Side-chain requirements for an antibody against a YcfA-like protein

A surface that mixes charged, polar and nonpolar groups is difficult to bind, because a partner must cover the hydrocarbon without leaving nearby charges and hydrogen bonds unsatisfied. The YcfA-like protein from Actinomycetes posed this problem, with a lysine-bearing helix beside strands and loops carrying histidine, serine and valine. An antibody Fv was varied against this site. All structures and binding effects were computed from modelled interfaces, and none was measured.

Target sequence: MGVNYPSMKSSDLLHILAHLGYIEDRRVGSHRRLKANGRPDLTFAFHDGQTVPPGLVRKILAKDVGLSEVEIREILK

Starting Fv: VH: QVQLQESGPGLVAPSQSLSITCTVSGFSLTKYDVNWVRQPPGKGLEWLGMIGTKNNADYNSALKSRLSISKDNSKSQVFLKMNSLHTDDTARYYCAREHFDALDYWGQGTTLTVSS VL: DIVLTQSPASLSASVGETVTITCRASGNILERLAWYQQKQGKSPQLLVYYADLLADGVPSRFSGSGSGTQYSLKINSLQPEDFGSYYCQHAYSDPATFGGGTKLEIK

Numbering ran sequentially along each chain. Antibody residues are labelled heavy or light, and unlabelled residues belong to the target. In the starting model, light Glu31 and light Asp52 formed salt bridges with the helix lysines, and light Arg32 paired with Asp64. Heavy Phe100, light Tyr50 and light Leu53 gathered around Leu56, while heavy Asp33 hydrogen-bonded to Ser30 and His47. Each step was made on, and compared with, the best design so far, called the template.

The first step, heavy K31Q with heavy T53I, was predicted to leave binding about the same. In CDR-H1, glutamine only grazed His47 and Gln50, as lysine had. In CDR-H2, isoleucine took over threonine's contact with His47. The starting design remained the template.

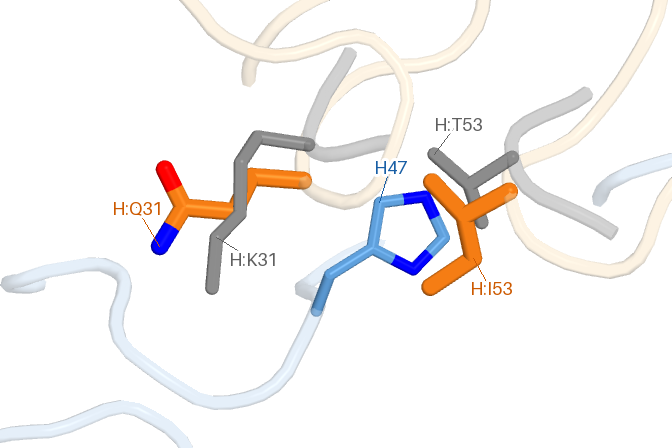
Heavy K31Q and T53I near target His47, with old side chains in gray, new ones in orange and target residues in blue. These views use one predicted model apiece and draw its polar contacts as dashes; only those that persist from model to model count as bonds in the text.

Heavy D33Q with light A91Q was predicted to diminish binding and was dropped. The CDR-H1 glutamine kept a hydrogen bond to Ser30 but merely rested against His47. In CDR-L3, light Gln91 gained a backbone hydrogen bond to His31, while light Arg32 lost a bond to Thr43. The lost bonds may have outweighed the gain, though either change could have been responsible.

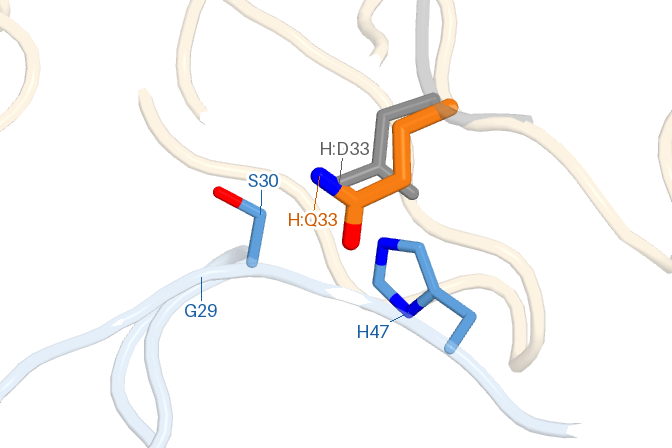
Heavy D33Q with target Gly29, Ser30 and His47.

With heavy Y32F and heavy H99L, the design was predicted to bind better, and it became the template. Phenylalanine in CDR-H1 settled against Gln50, which tyrosine had only brushed, while leucine in CDR-H3 exchanged histidine's contact with Gln50 for one with His47. Heavy Phe100 gained a backbone hydrogen bond to His47, and heavy Asp33 traded its His47 bond for one to the Ser30 backbone. Together the changes seemed to improve the fit around this target loop.

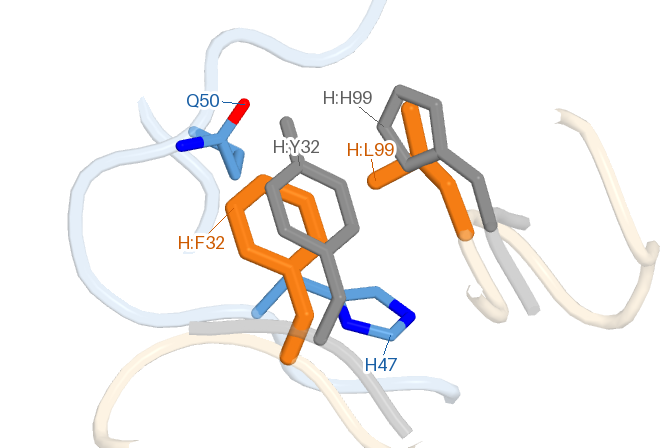
Heavy H99L and Y32F with target His47 and Gln50.

Heavy D33L and heavy L99I came next and were predicted to diminish binding greatly. Leucine lay against Ser30 and His47 but could not reproduce aspartate's hydrogen bonds to Ser30. Isoleucine, which branches closer to the backbone, met Gln50 instead of His47, and heavy Phe100 also lost its hold on His47. The missing hydrogen bonds were a plausible cause, and neither change was kept.

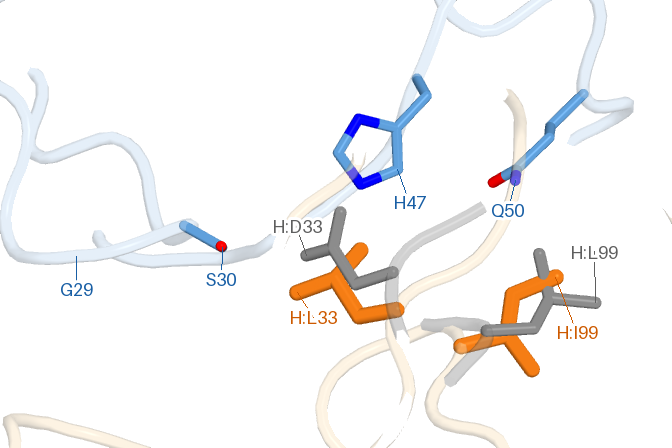
Heavy D33L and L99I with target Gly29, Ser30, His47 and Gln50.

The design carrying light Y49K, in the framework, and light A51I, in CDR-L2, was predicted to bind far worse and was discarded. Tyrosine had skimmed Pro53 and Leu56, and alanine Lys59, whereas neither replacement held a steady contact. Such small losses did not explain the result. An added positive charge near the basic helix, or extra bulk within the loop, may have unsettled CDR-L2.

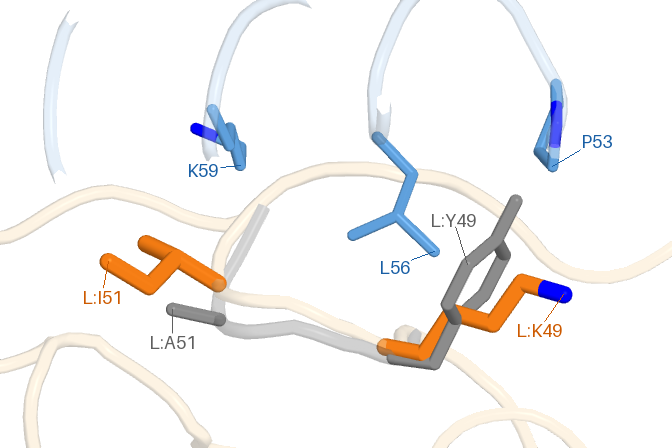
Light Y49K and A51I with target Pro53, Leu56 and Lys59.

Combining heavy E98S with light Y50F was predicted to diminish binding, so the template stood. Phenylalanine in CDR-L2 preserved tyrosine's contacts with Leu56 and Lys59. Serine in CDR-H3 gave up glutamate's faint contacts with His31 and His47, and its neighbours heavy Leu99 and heavy Phe100 loosened their grip on His47. This suggested a disturbance of CDR-H3, although the changes were not tested separately.

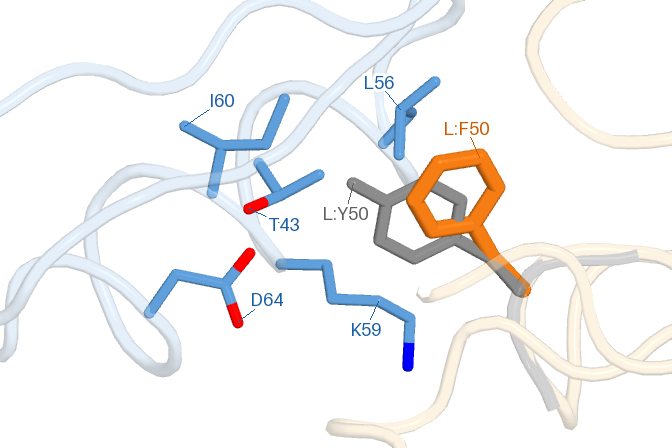
Light Y50F with target Thr43, Leu56, Lys59, Ile60 and Asp64.

Heavy F32N with light Y50W made little difference to predicted binding and was not retained. The larger tryptophan ring reached Phe44 and Ile60 while staying on Leu56, but asparagine drew away from Gln50. Heavy Leu99 and heavy Phe100 also lost their His47 contacts. Either gains and losses cancelled, or those contacts mattered less than earlier steps had implied.

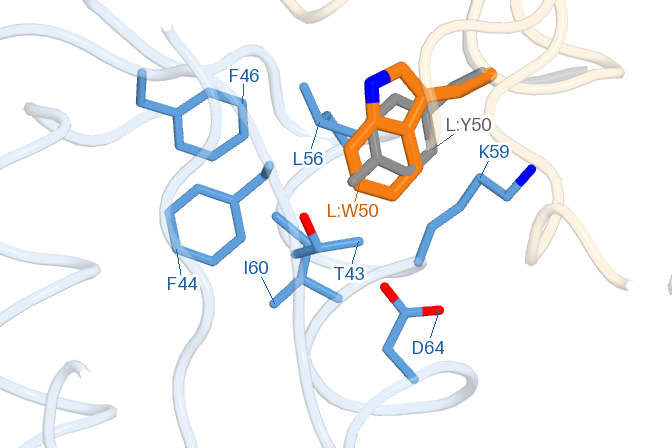
Light Y50W with target Thr43, Phe44, Phe46, Leu56, Lys59, Ile60 and Asp64.

Heavy D33N together with light L53E was predicted to diminish binding sharply and was rejected. The complex could not be modelled reliably, so the new contacts were unknown. In the template, heavy Asp33 had bonded to Ser30, and light Leu53 in CDR-L2 had covered Gly55, Leu56 and Lys59. Removing the charge from a hydrogen-bond acceptor and placing a carboxylate on a largely nonpolar patch could each have been costly.

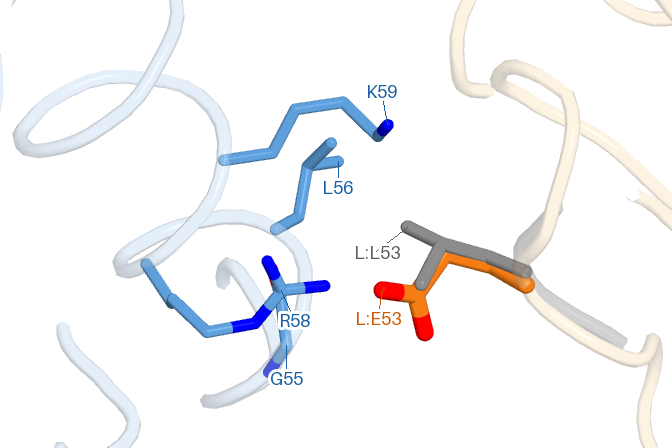
Light L53E with target Gly55, Leu56, Arg58 and Lys59.

The pairing of heavy N56D and heavy F100W was predicted to boost binding, and both changes entered the template. Aspartate in CDR-H2 hydrogen-bonded to the backbone of Gly29, which asparagine had scarcely reached in the preceding template. Tryptophan in CDR-H3 retained phenylalanine's contacts with His47, Val52, Pro53 and Leu56 and extended to Ala45, Gln50 and Thr51. The broader ring probably filled this surface more completely, though the new hydrogen bond may also have contributed.

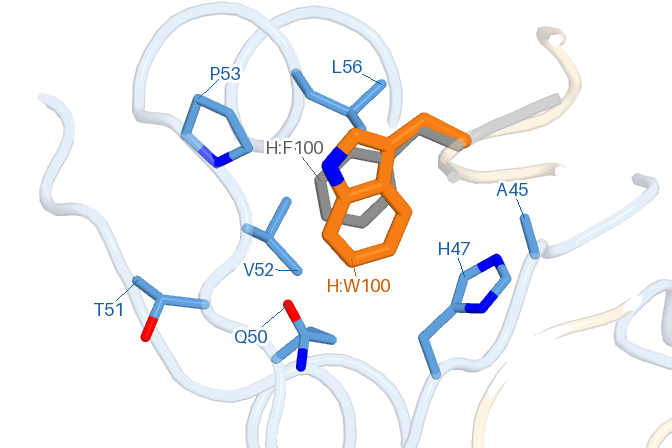
Heavy F100W with target Ala45, His47, Gln50, Thr51, Val52, Pro53 and Leu56.

After heavy D101L and light D94L, the Fv was predicted to bind better and was carried forward. In CDR-H3, aspartate's hydrogen bond to His31 gave way to leucine packing against His31, Thr43 and Ala45. In CDR-L3, where aspartate had hardly met Val28, leucine lay against both Val28 and His31. Carboxylates are costly to strip of water, so covering this strand surface with hydrocarbon was plausibly worth more than the bond surrendered.

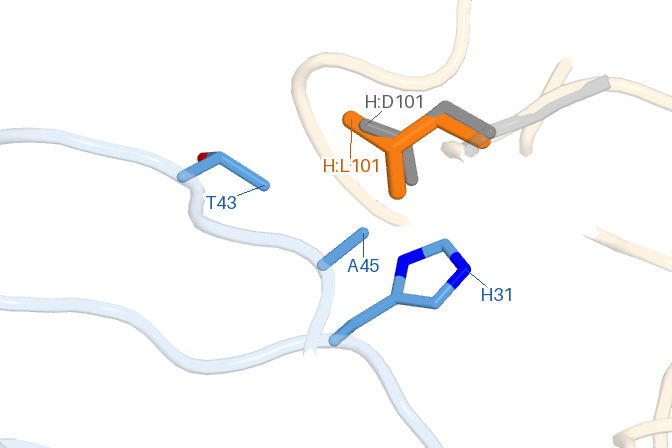
Heavy D101L with target His31, Thr43 and Ala45.

Heavy D58I with light Y92T left predicted binding essentially unchanged, and the template was retained. Isoleucine in CDR-H2 made firmer contact with Val28 than aspartate had. Threonine in CDR-L3 kept the backbone hydrogen bond to Thr43 but lost tyrosine's packing and hydrogen bond with Arg33. One effect may have offset the other.

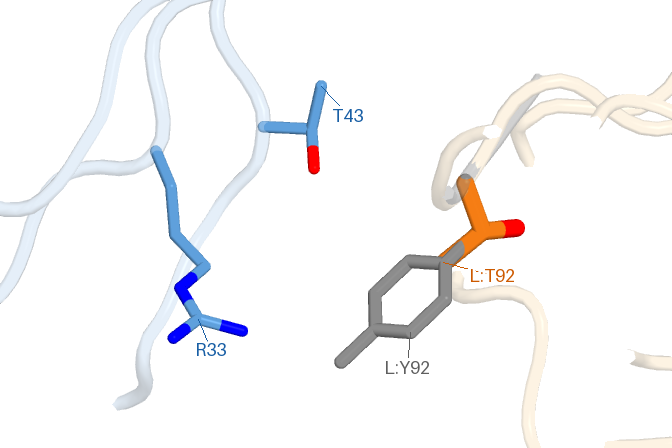
Light Y92T with target Arg33 and Thr43.

The variant with heavy L101F and light L53N was predicted to bind worse and was set aside. Phenylalanine kept leucine's contacts and added Phe44, whereas asparagine largely withdrew from the helix patch of Gly55, Leu56 and Lys59. Uncovering that patch was the more evident loss, although crowding by the new ring could not be excluded.

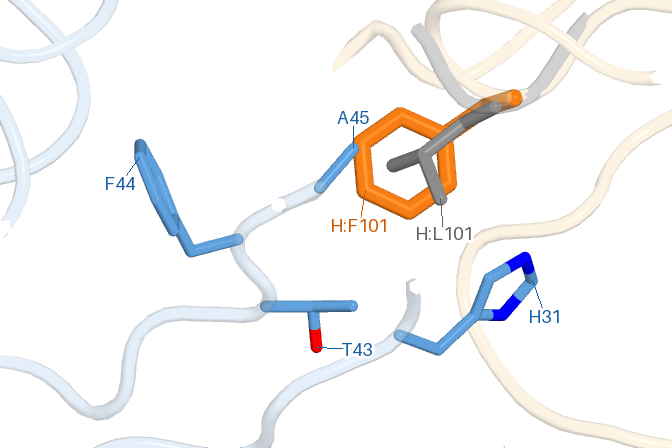
Heavy L101F with target His31, Thr43, Phe44 and Ala45.

For heavy F32Y with light R32K, predicted binding stayed level, and neither change was adopted. The restored tyrosine added a hydrogen bond to Gln50. Lysine in CDR-L1 maintained the salt bridge to Asp64 but lacked arginine's bond to the Thr43 backbone, suggesting that positive charge might suffice there.

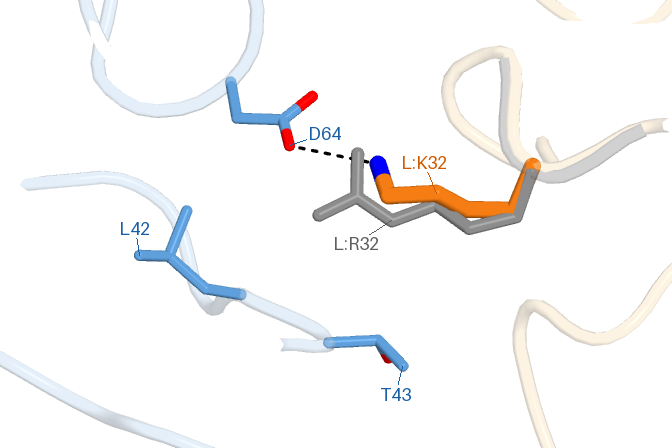
Light R32K with target Leu42, Thr43 and Asp64.

Heavy F32P and light E31D were together predicted to have little effect, leaving the template in place. Proline gave up the contact with Gln50 and only brushed His47. Aspartate in CDR-L1, though shorter than glutamate, still formed salt bridges with Lys59 and Lys63, presumably because flexible lysines can adjust to either acid.

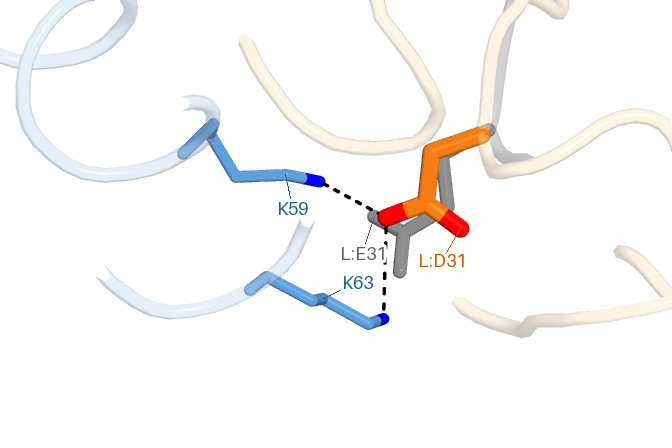
Light E31D with target Lys59 and Lys63.

With light D52E and light L53I, both in CDR-L2, the design was predicted to bind about as well as the template and did not replace it. Glutamate kept the salt bridge to Lys59 and added one to Arg58. Isoleucine lost Gly55 but still covered Leu56 and Lys59. Preserving an acid beside an aliphatic side chain appeared to be enough.

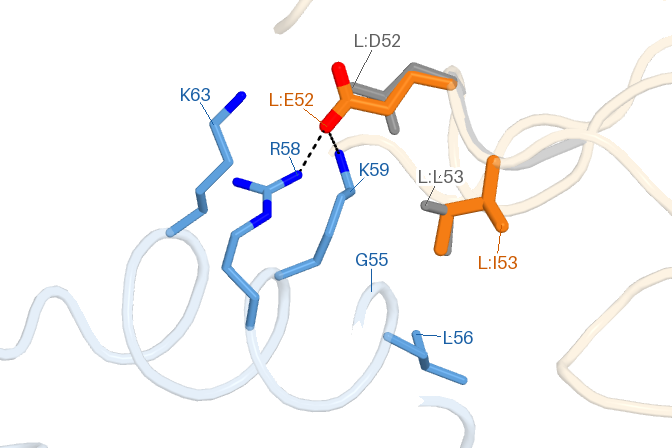
Light L53I and D52E with target Gly55, Leu56, Arg58, Lys59 and Lys63.

Heavy D33E with light D52R was predicted to diminish binding and was not kept. Glutamate preserved aspartate's bonds to Ser30 and added one to His31. Arginine, however, broke the salt bridge to Lys59 and placed a positive charge near Lys63, while light Tyr50 lost its backbone bond to Lys59. Charge reversal was the likelier cause, though the longer acid might also have carried a cost.

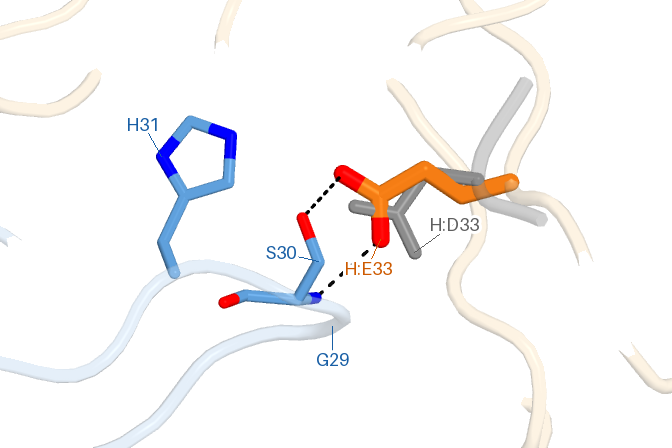
Heavy D33E with target Gly29, Ser30 and His31.

When heavy W100M and heavy L101E were introduced, the Fv was predicted to bind worse, and the template stood. Methionine held Val52, Pro53, Leu56 and the backbone bond to His47, but lost tryptophan's packing against Ser10, His47, Gln50 and Thr51. Glutamate bonded to Thr43 and touched Ala45, yet neither it nor light Leu94 now covered His31. Reduced nonpolar coverage and a reintroduced charge probably explained the decline.

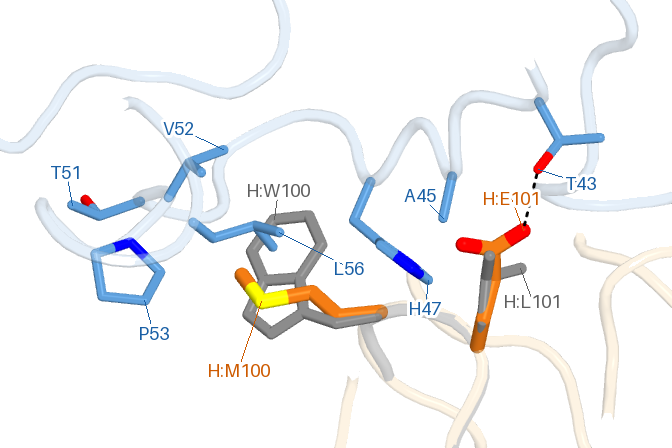
Heavy W100M and L101E with target Thr43, Ala45, His47, Thr51, Val52, Pro53 and Leu56.

The best design overall was the template from the tenth step, carrying heavy Y32F, N56D, H99L, F100W and D101L together with light D94L. It was predicted to bind far better than the starting Fv, and its interface was modelled with confidence.

Final Fv: VH: QVQLQESGPGLVAPSQSLSITCTVSGFSLTKFDVNWVRQPPGKGLEWLGMIGTKNDADYNSALKSRLSISKDNSKSQVFLKMNSLHTDDTARYYCARELWLALDYWGQGTTLTVSS VL: DIVLTQSPASLSASVGETVTITCRASGNILERLAWYQQKQGKSPQLLVYYADLLADGVPSRFSGSGSGTQYSLKINSLQPEDFGSYYCQHAYSLPATFGGGTKLEIK

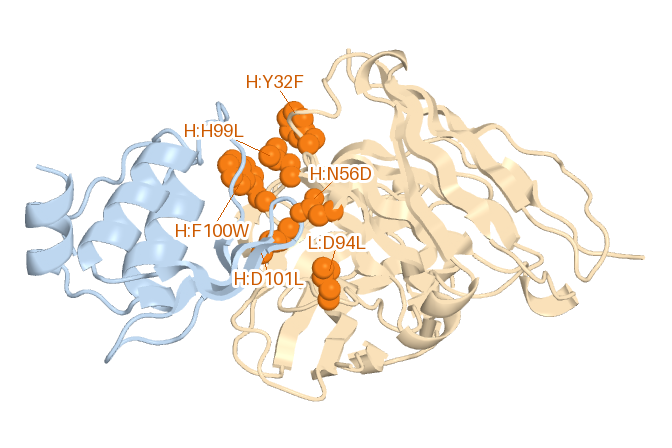
The whole final complex, with the target in pale blue, the antibody in pale orange and side chains that differ from the start as orange spheres.

Taken together, the predictions favored a nonpolar core with polar partners around it, although paired changes left each position's role an inference. The core called for a broad aromatic ring, heavy Trp100, over the stretch from His47 to Leu56, with heavy Leu99 against His47 and with heavy Leu101 and light Leu94 covering the surface around His31. The helix suited an aromatic residue at light position 50, leucine or isoleucine at light 53, acids at light 31 and 52 facing its lysines, and a base at light 32 facing Asp64. Heavy Asp33 and heavy Asp56 supplied hydrogen bonds to Ser30 and Gly29, while heavy position 32 accepted very different side chains.

The predictions disfavored every design that replaced heavy Asp33 or made light position 53 polar. They also argued against positive charge near the helix lysines and against a smaller, more acidic CDR-H3 core. Heavy Glu98, light Tyr49 and light Ala51 seemed best left alone, however slight their contacts appeared when they were changed.